User: The target is the NYN domain-containing protein from Hydrogenophaga.

Target sequence: MPKLGHKQQRLAVLIDAENVSHTLIRAILLRAACYGTLIVKRAFADWSRSEMKRFKSLLNPNAIEAVHLISFARGKNAADITLCLHAMDLVNAGLVDAVCIVSSDSDFAPLVFKMRCEGVRVYGVGDRQTPRAFVAACSSFIYTDSISAA

Starting minibinder: QYSPAYRALVPFVLLELQFFRALFRALDAADLDEYDAIIARYSPRLRRARRRLTRSVRDDPERRRARRYLRSFDRAQAFFDREAADLRRRRRQ

Structure prediction before any mutation:
Amino acid sequence: MPKLGHKQQRLAVLIDAENVSHTLIRAILLRAACYGTLIVKRAFADWSRSEMKRFKSLLNPNAIEAVHLISFARGKNAADITLCLHAMDLVNAGLVDAVCIVSSDSDFAPLVFKMRCEGVRVYGVGDRQTPRAFVAACSSFIYTDSISAA
Amino acid sequence: QYSPAYRALVPFVLLELQFFRALFRALDAADLDEYDAIIARYSPRLRRARRRLTRSVRDDPERRRARRYLRSFDRAQAFFDREAADLRRRRRQ
């Protein structure tokens, strides 16, 4: 058994919602719950966009906090920056033992290394096109096609 | 309605992401010359961003938050520098 995944482990799930299918969210949360108690569930997106309406309707039923992207952040990095700030705030406050990052598009390897340097275990969830550096940095990585077969 | 410290922290985090992504790609490619070039290219910008962040804090919670971010940055850079040093050592053998 790896040294991961105790039910008493306080786990935050951070979801890059513009880069993961809303149809997978329940399955992702169930799989993440195998690693610990989900004390934080946050989804990052521009929630004003019409493309996000379906995902937005799933937030409250699954007790997921909607986090709006930083309005003055430039371009396509707004989600990355917002997620990084939230992750490091949780880690630096000593609120979590582990973080699960759900994203297929962004390279979060630097964030993973920062959290690991603070003694926090990091899990990842994404598709087969997820940047290899991010996948390799995680303690465990779950590919979405392995949970979507049902 | 973002505070001045938050407005300074956001550009710092963006620069940090670009910097470490570039360092990681250089290490993944085993390109130590590019690693050193990235350090040189980013150092002045990182120094300026650190100063701007430090000058922007108005109270103790903001100062502590900024301090923690800078410490985690420094620890992460030390990790990458150790990986680069290990790679240099292996190539000499």

Expert: Every structure and every effect on binding described here comes from computation, not from measurement.

User: What does L9F+E16W do to the starting binder?

Expert: It causes a large predicted loss. Originally, binder Leu9 rests against target Leu85, and binder Glu16 forms a salt bridge with target Lys114. The mutant cannot be placed reliably, so lost charge pairing and crowding along helix 1 are only possible causes. The starting binder remains the template, the best design so far and the basis for each mutant.

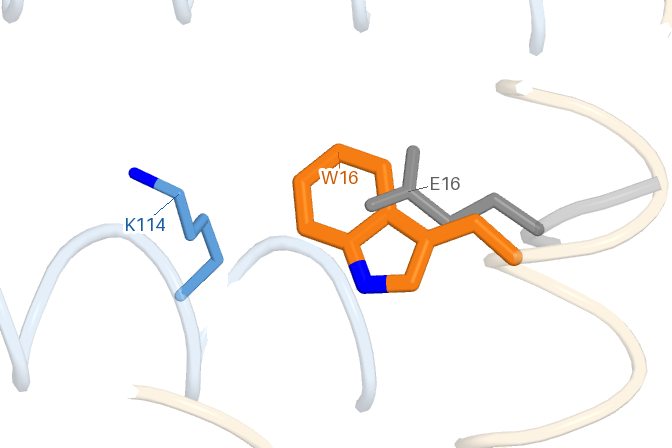
E16W beside target Lys114, with the old side chain gray, the new one orange and target residues blue. The close-ups each come from a single predicted structure, whose polar contacts are dashed; the description keeps to bonds found in a majority of the models.

User: What about Y2P+L14G?

Expert: This pair is predicted to be harmless, but is not adopted. In the binder's opening loop, Pro2 keeps tyrosine's contact with target Phe72 while giving up Ile70 and a hydrogen bond to the Ser71 backbone. Binder Gly14 only grazes target Ile81, where leucine met both Ile81 and Asn77. Those contacts appear dispensable.

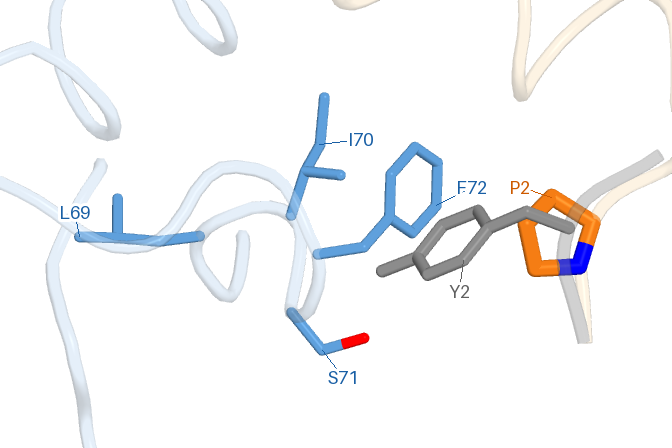
Y2P near target Ile70, Ser71 and Phe72.

User: And F20L+R21I?

Expert: Predicted affinity decreases, so the template stays. On helix 1, Leu20 keeps target Pro110 and adds Lys114. Binder Ile21 also touches Pro110, but loses arginine's salt bridge to target Asp80 and hydrogen bond to the Asp107 backbone. A hydrocarbon side chain probably suits this acidic patch poorly.

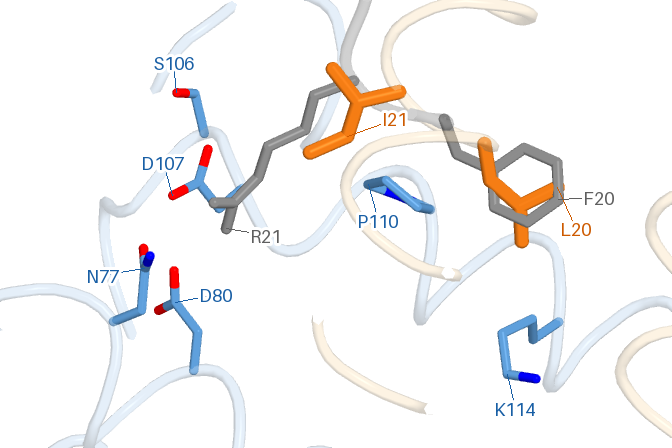
R21I and F20L with target Asp80, Asp107, Pro110 and Lys114.

User: How does R21S+R65F+Y69I fare?

Expert: It is predicted to be very harmful and is dropped. Binder Ser21 reaches neither target Asp80 nor Asp107. On helix 3, Phe65 lies against target Asp89 in place of a salt bridge, and Ile69 keeps target Met88 but loses Leu85. Removing two charge pairs may explain much of the damage.

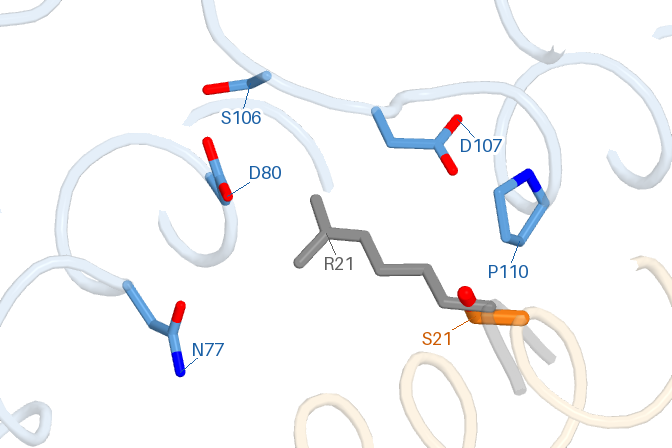
R21S near target Asp80, Asp107 and Pro110.

User: What happens with F24Y+S72E+F79L?

Expert: A large predicted loss rules it out. Binder Ser72 had little contact; Glu72 hydrogen-bonds to target Asn92 but sits near target Glu118, where like charges may repel. Binder Tyr24 loses target Phe113, while binder Leu79 keeps Phe113 and adds Cys117. No single edit can be blamed.

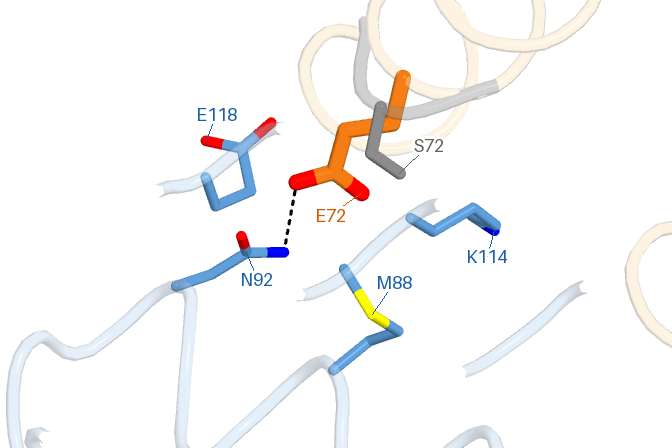
S72E among target Met88, Asn92, Lys114 and Glu118.

User: What does R7M+V10L do?

Expert: It is predicted to be harmful, leaving the template unchanged. On helix 1, Met7 loses arginine's contact with target Phe72, and Leu10 trades target Ile81 for Leu85. Binder Tyr2 also lets go of target Ser71 and Phe72, suggesting that this end of the binder settles differently.

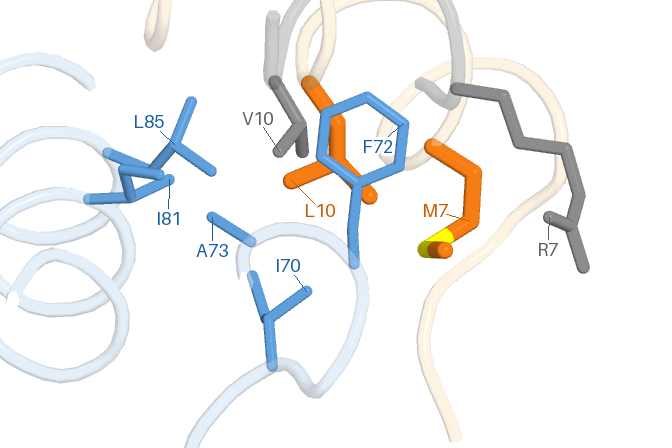
V10L and R7M with target Ile70, Phe72, Ile81 and Leu85.

User: And R21I+R68V+F79A?

Expert: Predicted affinity decreases sharply, and the mutant is discarded. Binder Ile21 again lacks the polar bonds to target Asp80 and Asp107. Binder Val68 and Ala79 still touch target Asn92 and Phe113, respectively, though their smaller side chains may cover less surface.

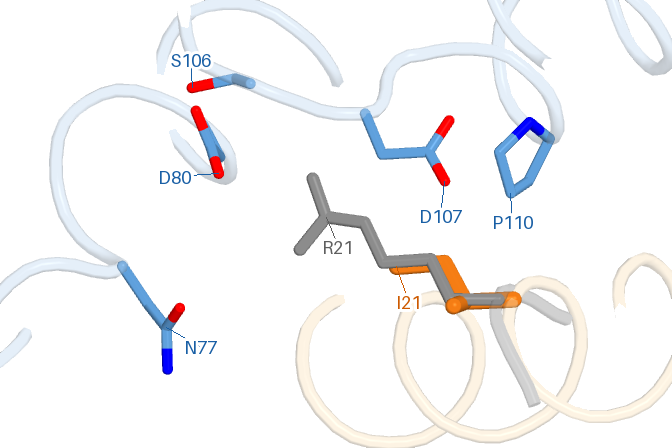
R21I beside target Asp80, Asp107 and Pro110.

User: What about F20I+A76H?

Expert: This is a predicted gain and becomes the template. On helix 3, Ala76 hardly reached the target, whereas His76 lies against target Lys114 and Cys117 and hydrogen-bonds to Lys114 and Glu118. Binder Ile20 keeps target Pro110 and adds Lys114, and binder Arg21 gains a salt bridge to target Asp107. Filling a polar gap plausibly helps, although either edit could contribute.

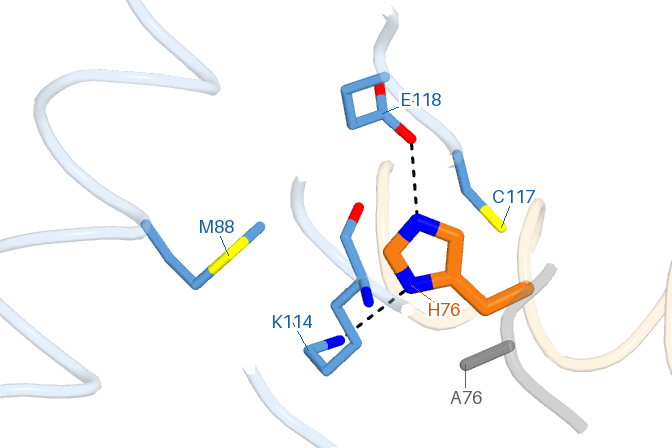
A76H with target Lys114, Cys117 and Glu118.

User: How does V10Y+S72Q compare with that template?

Expert: Predicted affinity is about the same, so neither edit is kept. Binder Tyr10 trades target Ile70 for Ala78, hydrogen-bonding to its backbone. Binder Gln72 bonds to the backbone of target Met88, where serine bonded to Asn92. Binder Tyr2 and Arg7 lose target Phe72, perhaps offsetting the additions.

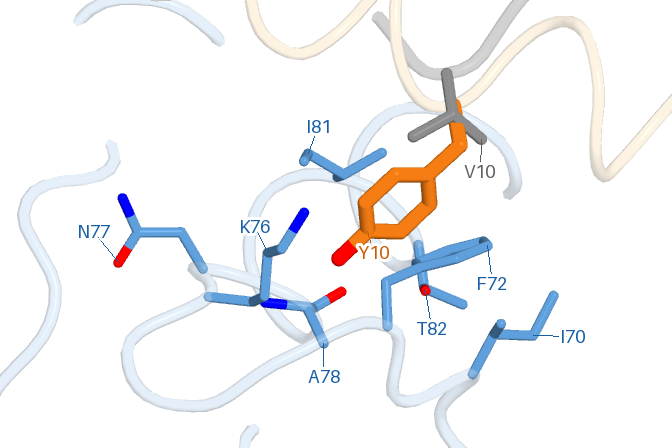
V10Y near target Ile70, Phe72, Ala78 and Ile81.

User: And Y2P+H76N?

Expert: The pair is predicted to be harmless, and the template stands. Binder Pro2 again retains only target Phe72. Binder Asn76 loses the hydrogen bond to target Glu118 but still engages Lys114 and Cys117, so a smaller polar group seems sufficient there.

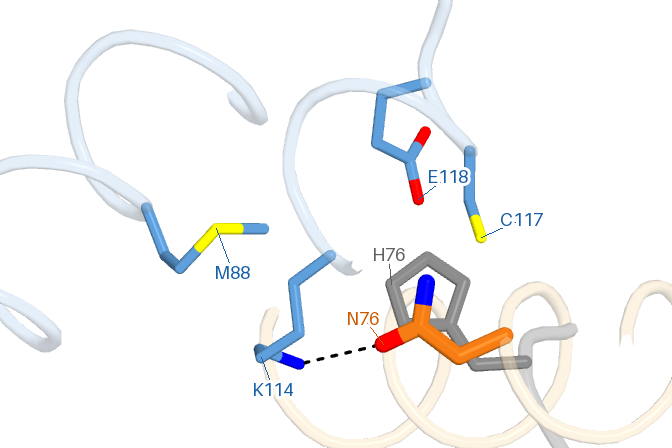
H76N beside target Lys114, Cys117 and Glu118.

User: What comes of Y6F+F24L?

Expert: Predicted affinity increases, and both edits enter the template. Binder Tyr6 touched target Ile70; without the hydroxyl, Phe6 also meets Phe72 and Leu85. Farther along helix 1, Leu24 keeps target Phe113 and adds Ala109. Both seem to fit their nonpolar surroundings better, but their contributions cannot be separated.

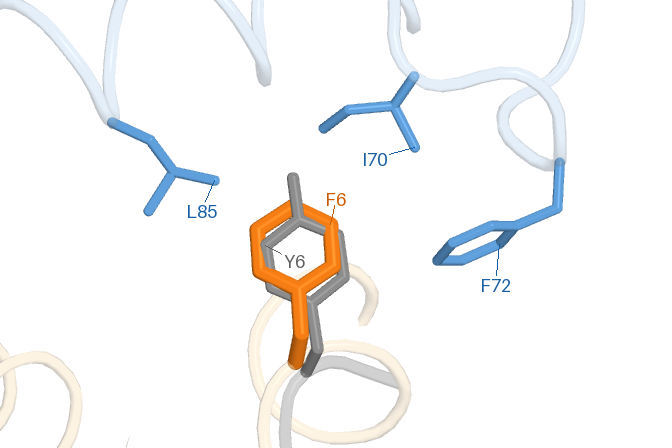
Y6F with target Ile70, Phe72 and Leu85.

User: What about A40R+F80L?

Expert: There is no clear predicted change, and neither edit is retained. Binder position 40, on helix 2, has no stable contact with the target as alanine or arginine. Binder Leu80 meets target Phe113 as phenylalanine did, suggesting that an aromatic ring is optional.

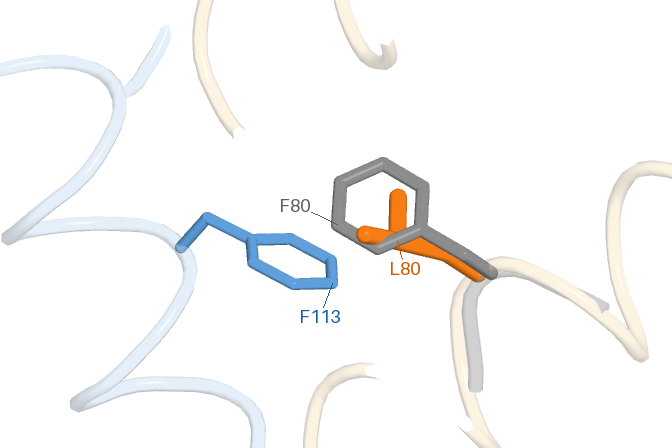
F80L beside target Phe113.

User: And L24Y+R68L+F80L?

Expert: This mutant is predicted to be harmless, and the template stays. Binder Tyr24 keeps target Phe113 but loses Ala109, and binder Leu80 now slips off Phe113. Binder Leu68 stays against target Asn92 and adds a backbone hydrogen bond. These positions appear forgiving.

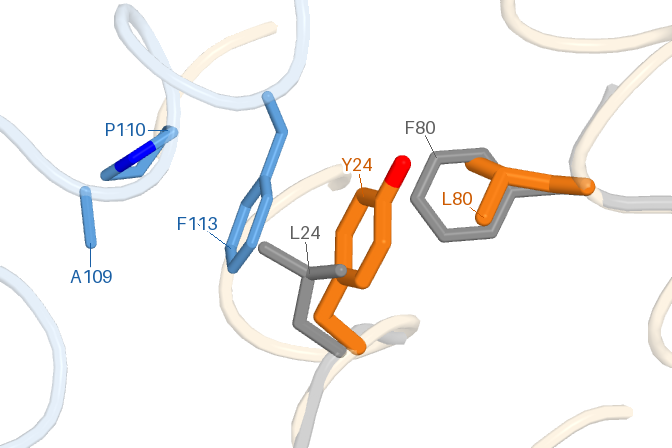
L24Y and F80L with target Ala109, Pro110 and Phe113.

User: What does L17M+L24M do?

Expert: Predicted affinity holds roughly steady, so the edits are left out. Binder Met17 extends beyond target Cys84 to Pro110 and Lys114, while binder Met24 reproduces leucine's contacts. Binder Val10 and Val13 lose some packing, which may cancel any benefit.

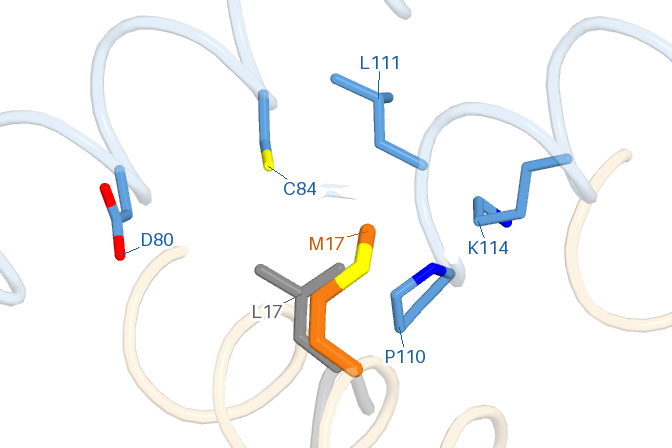
L17M near target Cys84, Pro110 and Lys114.

User: How about Y69H+R75L?

Expert: It brings a predicted loss and is dropped. Binder Tyr69 spanned target Leu85, Met88 and Lys114, but the smaller His69 reaches only Met88. Binder Leu75 cannot form arginine's salt bridge with target Glu118. Reduced packing, lost charge pairing or both could be responsible.

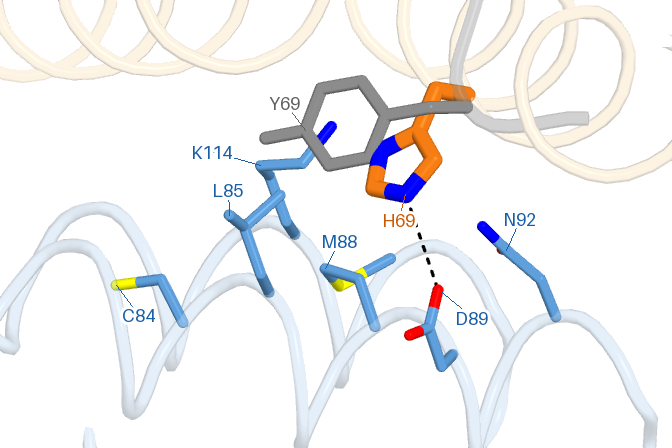
Y69H among target Leu85, Met88, Asp89 and Lys114.

User: And R68N+F80W?

Expert: The predicted effect is neutral, leaving the template as it is. Binder Asn68 replaces arginine's packing against target Asn92 with a backbone hydrogen bond. Binder Trp80 still meets only target Phe113, so its larger ring seems to add little.

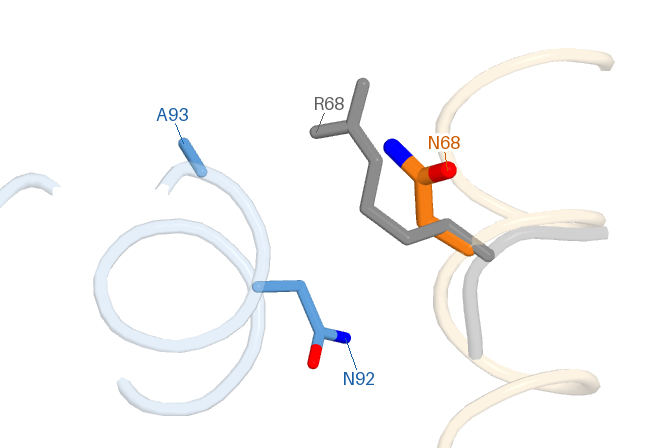
R68N beside target Asn92 and Ala93.

User: What happens with R7Q+R21L?

Expert: The pair is predicted to be harmful and is not kept. Binder Gln7 preserves the contact with target Phe72. Binder Leu21 keeps target Pro110 but loses the salt bridge and backbone hydrogen bond to Asp107, making it the likelier cause.

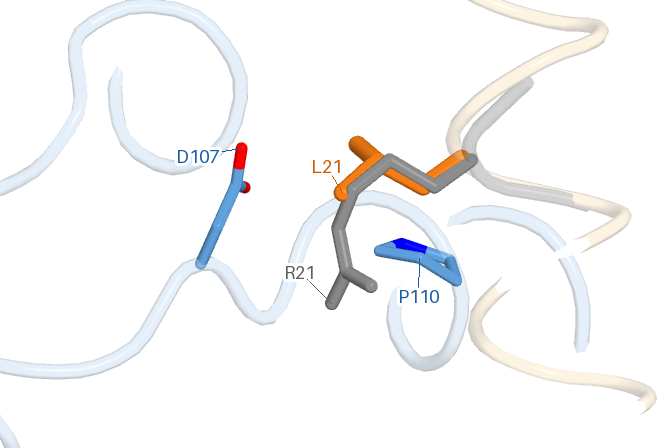
R21L with target Asp107 and Pro110.

User: What about R68F+S72A+F79Q?

Expert: It is predicted to be helpful and becomes the template. Binder Arg68 touched only target Asn92, whereas Phe68 also covers the nonpolar Met88 and Val91. Binder Ala72 gives up serine's hydrogen bond to Asn92, and binder Gln79 keeps target Phe113 and Cys117. Binder Tyr69 gains hydrogen bonds to target Asp89 and the Leu85 backbone. Helix 3 may sit more snugly, though no edit is tested alone.

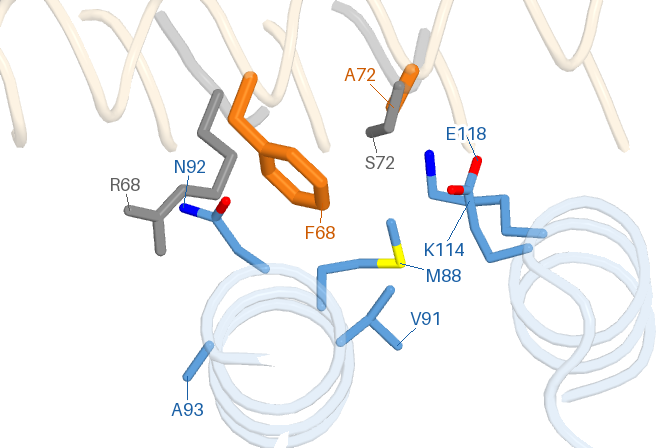
R68F and S72A with target Met88, Val91, Asn92 and Glu118.

User: Which design is best overall?

Expert: The current template, carrying Y6F+F20I+F24L+R68F+S72A+A76H+F79Q, shows a large predicted gain over the start and has a confidently modelled interface.

Its sequence: QYSPAFRALVPFVLLELQFIRALLRALDAADLDEYDAIIARYSPRLRRARRRLTRSVRDDPERRRARFYLRAFDRHQAQFDREAADLRRRRRQ

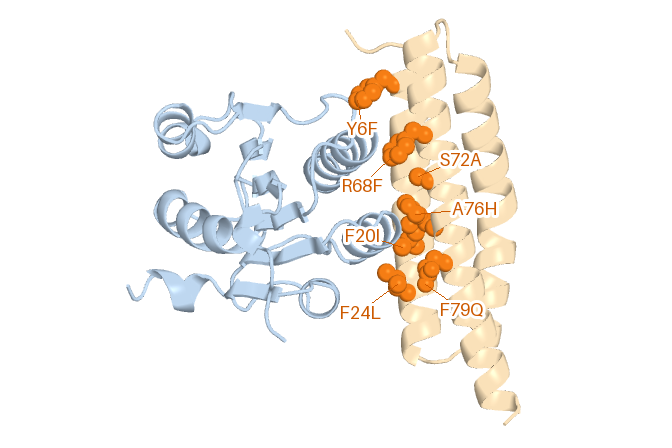
The final complex, with the target pale blue, the binder pale orange and side chains that differ from the start as orange spheres.

User: What does this target want from a binder?

Expert: The predictions favor two helices that combine nonpolar packing with well-placed charges. Because the edits come in groups, preferences at single positions are inferences.

On binder helix 1, Phe6, Leu9, Val10 and Val13 cover the hydrophobic patch of target Ile70, Phe72, Ile81 and Leu85. Aliphatic side chains at binder positions 17, 20 and 24 suit the surface around target Cys84, Pro110 and Phe113. Binder Glu16 pairs with target Lys114, and binder Arg21 with target Asp107. Arg21 has the strongest case for being kept, since every mutant replacing it shows a predicted loss.

On binder helix 3, the predictions favor Phe68 and Tyr69 around target Met88, a hydrogen-bonding histidine or asparagine at 76 near target Lys114, and arginines at 65 and 75 opposite target Asp89 and Glu118. Binder positions 2, 14, 40 and 80 look permissive.

The predictions argue against trading salt bridges for hydrophobic side chains, shrinking binder Tyr69, or putting a negative charge at binder position 72 beside target Glu118.